# Mutations in a minibinder against austinoid biosynthesis clusters protein F

A proline in a surface helix marked the binding site on austinoid biosynthesis clusters protein F, offering its nonpolar ring to a helical minibinder of 72 residues. All structures and binding outcomes here were predicted by computation, and none was measured.

Target sequence: MTPISVILVTDNKLTRPKTMSTTREKLLRTTSRFVSTFGSFDIEEILSIRTPTCLYHQCCPSFNKNVVTNEETRANFPQFIATFKRFDFSIIEPDHTLVDEAARRVMIRAKASAESIVGAYENEYIFILKMTDDCRFIEEIYEFYDTIRLKDLQYRLEAKHISYGDAAPFKTRDTQL

Starting binder: SDEFEKVKASKKDRRRAKRIAKKVIKKIKKQMKEQGWSDEEIEKIERKNAKLLDYLALRALRRILREKKKRQ

Backbone model:
Amino acid sequence: MTPISVILVTDNKLTRPKTMSTTREKLLRTTSRFVSTFGSFDIEEILSIRTPTCLYHQCCPSFNKNVVTNEETRANFPQFIATFKRFDFSIIEPDHTLVDEAARRVMIRAKASAESIVGAYENEYIFILKMTDDCRFIEEIYEFYDTIRLKDLQYRLEAKHISYGDAAPFKTRDTQL
Amino acid sequence: SDEFEKVKASKKDRRRAKRIAKKVIKKIKKQMKEQGWSDEEIEKIERKNAKLLDYLALRALRRILREKKKRQ
């Protein structure tokens, strides 16, 4: 590290250098926002980092293999609020995160820790995120998880006879807790 | 919302869609209270998601119209 890299220009001592981010840093920052916004319980904040045409791929065939739009996510969000008092993701072993800068893809392992109306929900997820050219927004999400744990949660909810009745115009709820 | 008003539907169907959306919100708030959310917490979540009511009304209206077409 050389002192020359911080040489002052004539009258700029009150001017801060502009922050510069590498592609890798940008991808990881957007990934961190993806993980952290689930716990906000704010649907527009959750969707704010996704492109309008973002596709959310639920990839587990034994539970619910589906492709979900932002519109469908908004439609299912009342169920999420009704089910959970807290829902947090954290990245497992962040030094194992896979980053492909050229493809603008990031793969993480994430721990879900949640409190629901039928008790705790704990699970482990793999997410694959593909991002825009500027790395600021997510274009595609791929989600894998332990299907037995999610099925157990679904069973507990069904056993409690949790219903949104005639006021629930949404087409599916079997995996969107 | 603008999208809601753009859907071609009767005033009766629009009022019904809004009532359905309000019922959904009311049931969610009741369930949050049963989970132990405070009134302050529920109000905060409701404010964070203020646009959701408009969206739910739109989806309810579209469902009403689809069900009418199935019966024709």

At the start, the binder's Ile28, Leu52 and Leu56 gathered around that proline, the target's Pro78. Each variant was built on the running best and compared with it.

## Variant 1: positions 20, 31 and 62

The binder received histidine in place of Ile20, tryptophan in place of Gln31 and lysine in place of Arg62. In helix 2, Ile20 had no steady partner and Gln31 lay against target Ala82; in helix 4, Arg62 formed a salt bridge with target Glu71. The variant ranked far worse. It could not be placed reliably on the target, and no single mutation could be blamed.

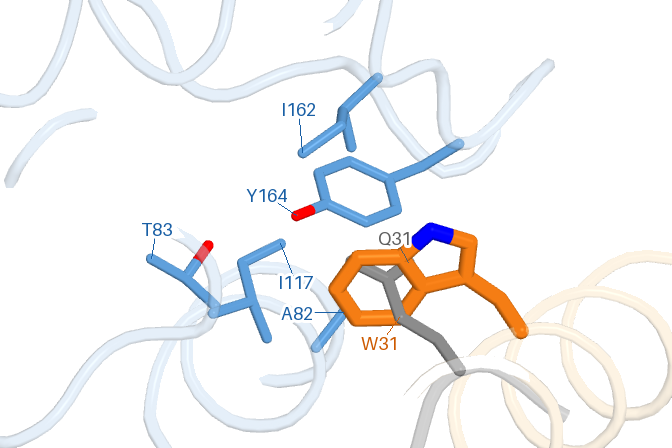
Tryptophan (orange) in place of Gln31 (gray), with target Ala82, Thr83, Ile117, Ile162 and Tyr164 (blue). Dashes in these pictures mark polar contacts in a single prediction; the discussion ignores those that don't recur across predictions.

## Variant 2: positions 32, 37 and 45

This variant had leucine in place of Met32, phenylalanine in place of Trp37 and leucine in place of Ile45. Met32 and Ile45 had met target Ile81 from helices 2 and 3, while Trp37, in the loop between them, rested on target Phe41 and Lys85. The combination ranked far worse, with no dependable binding position. All three replacements were hydrophobic, suggesting that shape mattered too.

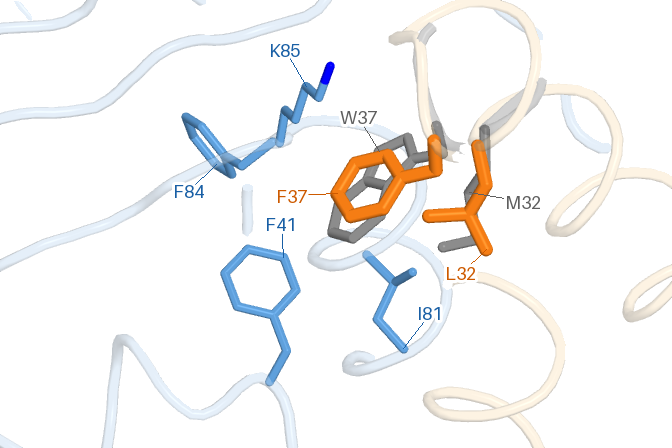
Phenylalanine in place of Trp37 and leucine in place of Met32, overlaid on the earlier pose with target Phe41, Ile81, Phe84 and Lys85.

## Variant 3: position 37

Valine in place of Trp37 changed only the loop residue lying against target Phe41 and Lys85. It ranked far worse, and the arrangement of the complex was uncertain. A short, branched side chain probably could not cover the surface that the broad indole ring had.

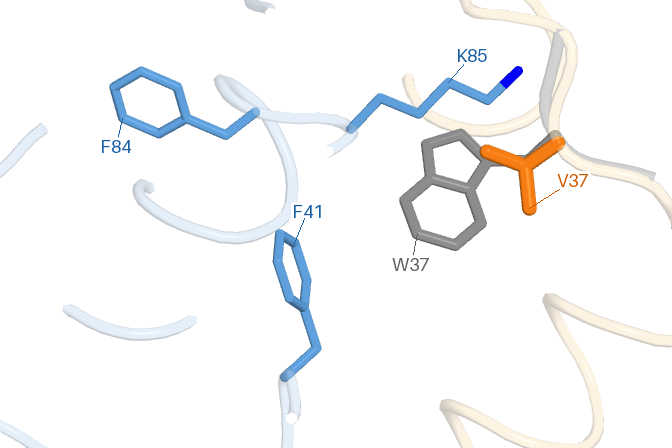
Valine in place of Trp37, overlaid on the earlier pose with target Phe41, Phe84 and Lys85.

## Variant 4: position 37

Glutamate in place of Trp37 put a negative charge where the ring had touched target Phe41 and Lys85. The result ranked far worse and gave no trustworthy pose. Any attraction to the lysine apparently could not replace the nonpolar packing.

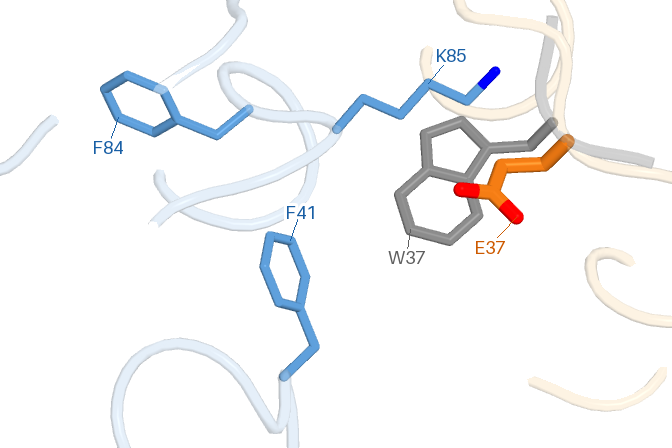
Glutamate in place of Trp37, overlaid on the earlier pose with target Phe41, Phe84 and Lys85.

## Variant 5: position 59

Helix 4 took tyrosine in place of Arg59, which had leaned on target Ala75. This variant ranked far better and became the running best. Tyr59 kept that partner and added target Glu71, Ala167 and Phe170, so its ring probably helped by spanning two parts of the site.

The binder also shifted. Its Ile20 and Val24 reached target Phe170, and Val24 met target Pro169, while its Gln31, Met32 and Trp37 left target Ala82, Ile81 and Phe41, respectively.

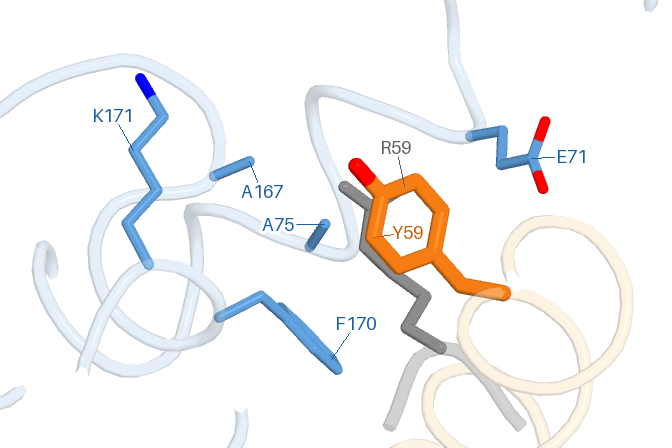
Tyrosine in place of Arg59, with target Glu71, Ala75, Ala167 and Phe170.

## Variant 6: positions 37, 62 and 64

The mutations were valine in place of Trp37, methionine in place of Arg62 and valine in place of Ile64. Trp37 now lay against target Ala82, Phe84 and Lys85, Arg62 paired with target Glu71, and Ile64 touched target Leu177. Together they ranked far worse, leaving the binder's placement unresolved. Val37 had already been harmful alone and may have sufficed here.

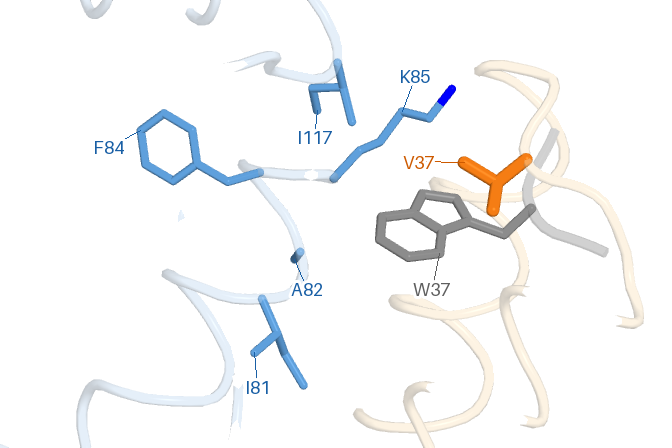
Valine in place of Trp37, with target Ala82, Phe84 and Lys85.

## Variant 7: position 35

Asparagine in place of Gln35 shortened a helix 2 side chain that touched target Ile117. The variant ranked better, and the mutation was carried forward. Asn35 stayed against Ile117 and formed a hydrogen bond with target Lys160, although binder Lys27 lost one to target Thr172. The shorter amide may have been better positioned for polar partners nearby.

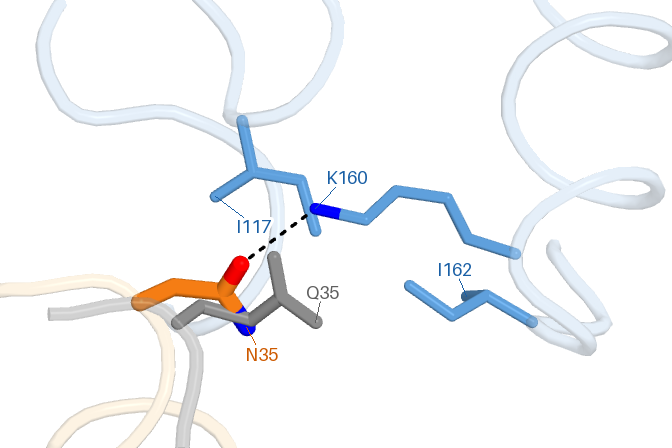
Asparagine in place of Gln35, with target Ile117, Lys160 and Ile162.

## Variant 8: position 28

Helix 2 received arginine in place of Ile28, which had nestled against target Pro78, Gln79 and Ala82. The ranking was far worse. Arg28 kept those partners and hydrogen-bonded to Gln79, but the binder moved, parting its Ile20, Val24 and Lys27 from target Phe170, Thr175 and Thr172, respectively. Accommodating the long, charged side chain probably cost more than the new bond returned.

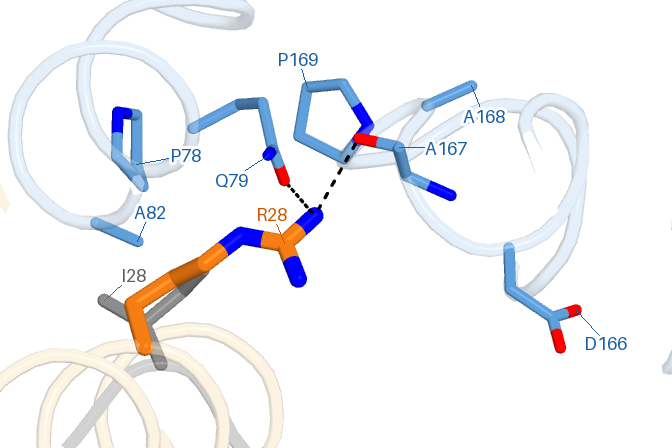
Arginine in place of Ile28, with target Pro78, Gln79, Ala82 and Pro169.

## Variant 9: position 31

Alanine in place of Gln31 trimmed a side chain that by now lay against target Ala82 and Ile162. This design ranked worse. Ala31 only grazed target Tyr164, and contacts elsewhere were both gained and lost. A methyl group seemed too short to span the gap.

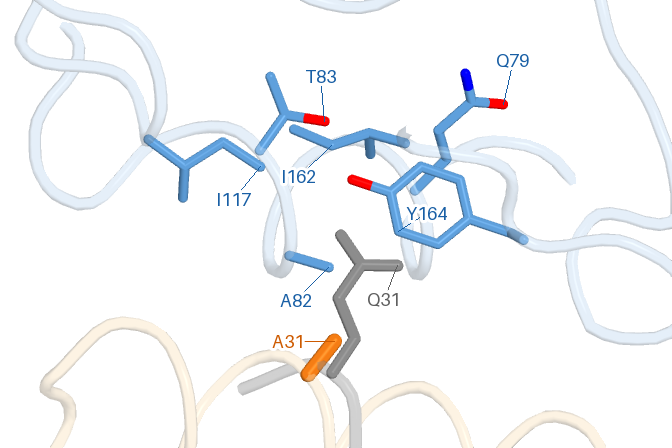
Alanine in place of Gln31, with target Gln79, Ala82, Ile162 and Tyr164.

## Variant 10: position 59

Glutamine in place of Tyr59 exchanged the ring against target Glu71, Ala75, Ala167 and Phe170 for a flexible amide. It ranked far worse. Gln59 made only faint contact with Glu71, and binder Val24 came away from target Pro78 and Pro169. Since both glutamine and arginine trailed tyrosine, this patch appeared to favor a broad ring over a flexible polar chain.

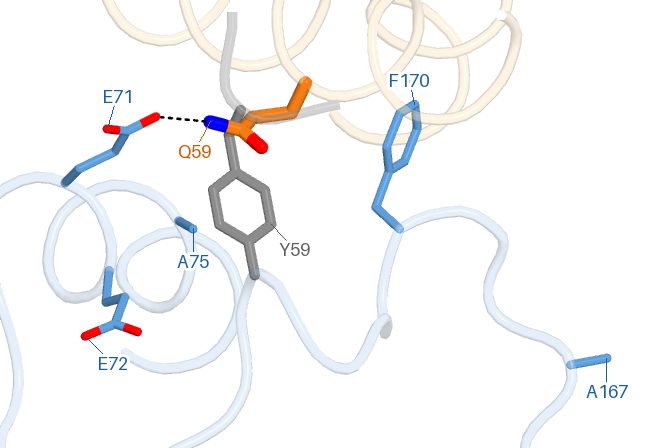
Glutamine in place of Tyr59, with target Glu71, Ala75, Ala167 and Phe170.

## Variant 11: positions 35, 49 and 55

This variant combined tryptophan in place of Asn35, histidine in place of Asn49 and tryptophan in place of Tyr55. Asn35 had contacted target Ile117 and Lys160, the loop residue Asn49 had hydrogen-bonded to the backbone of target Phe41 and Ile43, and Tyr55 in helix 4 had touched target Glu44 and Arg74.

The set ranked far worse. Trp35 spread over target Ala82, Thr83, Ile117 and Ile162, His49 met target Phe77 and Ile81, and Trp55 kept only Arg74. The added packing may not have repaid the lost hydrogen bonds, though no mutation was tested separately.

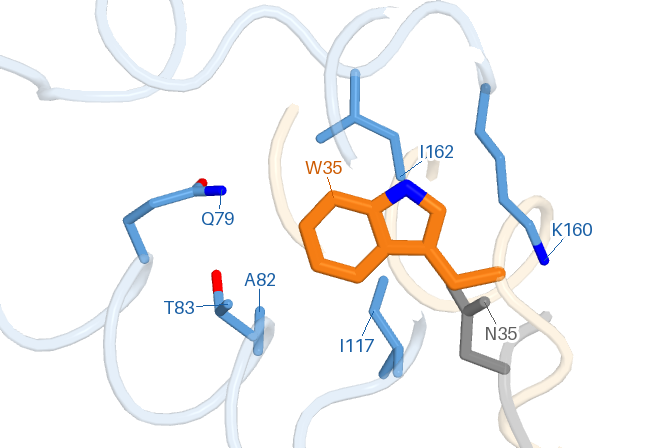
Tryptophan in place of Asn35, with target Ala82, Thr83, Ile117 and Ile162.

## Variant 12: position 63

Helix 4 took leucine in place of Arg63, which had lain against target Phe170 and hydrogen-bonded to its backbone. The ranking hardly moved, and the running best kept arginine. Leu63 merely brushed target Phe170 and Leu177, suggesting that the arginine's contacts contributed little.

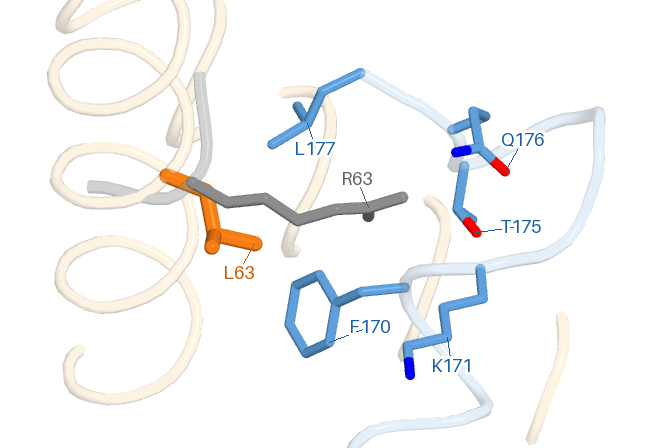
Leucine in place of Arg63, with target Phe170, Lys171 and Leu177.

## Variant 13: position 20

Histidine in place of Ile20 was tried alone, where the isoleucine now touched target Phe170 and Thr175. The variant ranked worse. His20 met target Thr175 and Leu177 and hydrogen-bonded to the backbone of target Gln176, but left Phe170. Binder Val24 also lost target Pro169, Phe170 and Thr175, so the polar ring probably disrupted a hydrophobic cluster.

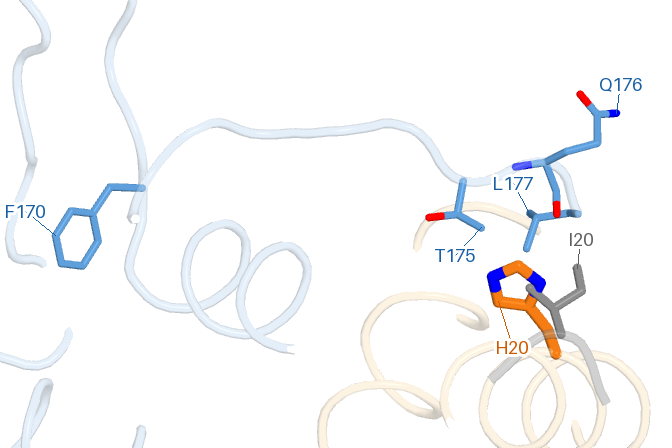
Histidine in place of Ile20, with target Phe170, Thr175, Gln176 and Leu177.

## Variant 14: position 23

Glutamate in place of Lys23 reversed the charge of a helix 2 residue that only skimmed target Asp174 and Thr175. It ranked about level with the running best and was not kept. Glu23 stayed at the fringe near Thr175, where charge seemed to matter little. New contacts from binder Arg16 to target Leu177 and from binder Lys27 to target Thr172 brought no evident benefit.

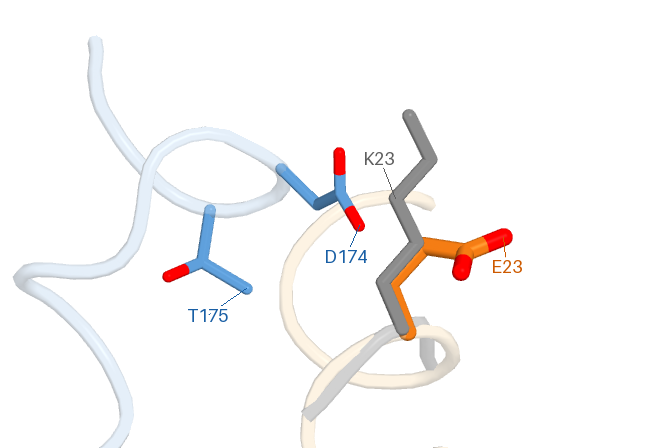
Glutamate in place of Lys23, with target Asp174 and Thr175.

## Variant 15: positions 24, 48 and 49

The binder received threonine in place of Val24, glutamine in place of Lys48 and tyrosine in place of Asn49. Val24 had sat among target Pro78, Pro169, Phe170 and Thr175. The others had hydrogen-bonded to the target's backbone, Lys48 from helix 3 to Ser40, and Asn49 to Phe41 and Ile43. This variant ranked far worse, without a reliable model of the complex. A hydroxyl in a nonpolar cluster or broken backbone bonds could each have contributed.

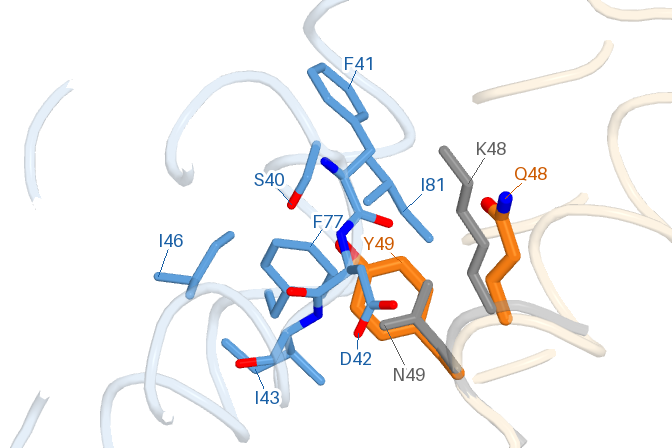
Tyrosine in place of Asn49 and glutamine in place of Lys48, overlaid on the earlier pose with target Ser40, Phe41, Asp42 and Ile43.

## Variant 16: positions 16, 28 and 40

The mutations were methionine in place of Arg16, alanine in place of Ile28 and lysine in place of Glu40. In helix 2, Arg16 had grazed target Gln176 and Leu177, and Ile28 had met target Pro78, Gln79 and Ala82; Glu40 in helix 3 had no lasting partner.

The variant ranked better, and all three were kept. Met16 only brushed Leu177, Ala28 retained Pro78, and Lys40 still lacked a steady contact. Binder Met32 and Trp37 left target Ala82 for Ile81 and Phe41, respectively, and binder Asn35 reached target Lys85. The smaller residue at 28 may have let the helix settle differently, but the gain could not be assigned to one mutation.

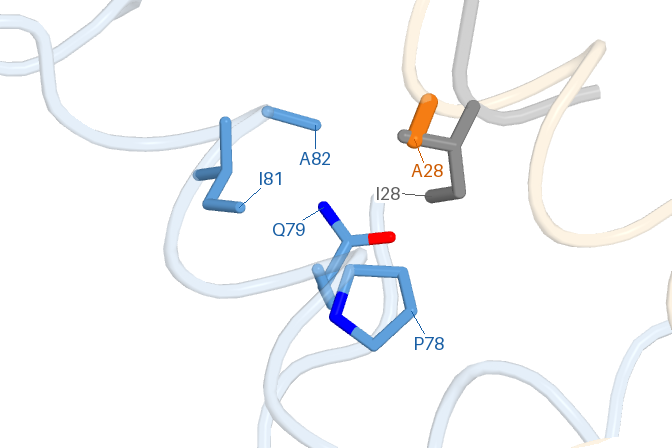
Alanine in place of Ile28, with target Pro78, Gln79, Ile81 and Ala82.

## What the predictions favored

Variant 16 was the best overall and ranked far better than the start. It carried Met16, Ala28, Asn35, Lys40 and Tyr59, and its interface was predicted with confidence.

Final binder: SDEFEKVKASKKDRRMAKRIAKKVIKKAKKQMKENGWSDKEIEKIERKNAKLLDYLALYALRRILREKKKRQ

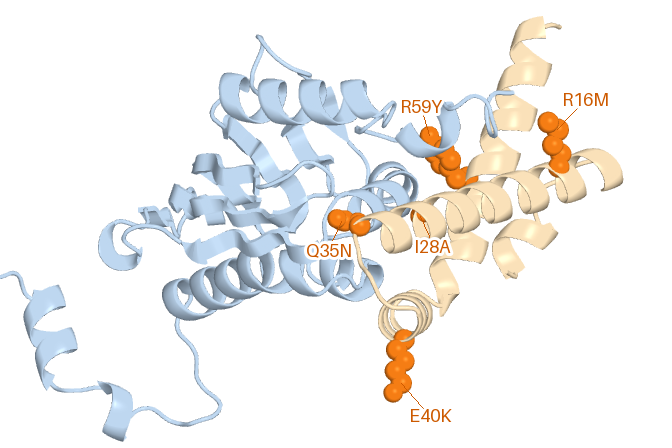
The final complex, with the target pale blue, the binder pale orange and side chains that differ from the start as orange spheres.

The predictions favored two aromatic anchors on the binder: Trp37 against target Phe41 and Lys85, and Tyr59 between target Ala75 and Phe170. They also favored aliphatic side chains, with binder Ile20, Val24, Ala28 and Leu56 covering the surface around target Pro78 and Phe170, and binder Met32 and Ile45 on target Ile81.

Among the binder's polar residues, glutamine was preferred to alanine at 31, and asparagine to glutamine at 35. The backbone hydrogen bonds made by Lys48 and Asn49 and the salt bridge made by Arg62 looked worth keeping, though these positions changed only in combinations. Positions 23 and 63 tolerated the replacements tried.

The predictions argued against valine or glutamate at binder position 37, flexible polar chains at 59, arginine at 28 and histidine at 20. At those last two positions, a new hydrogen bond apparently did not make up for packing lost around the target's Phe170.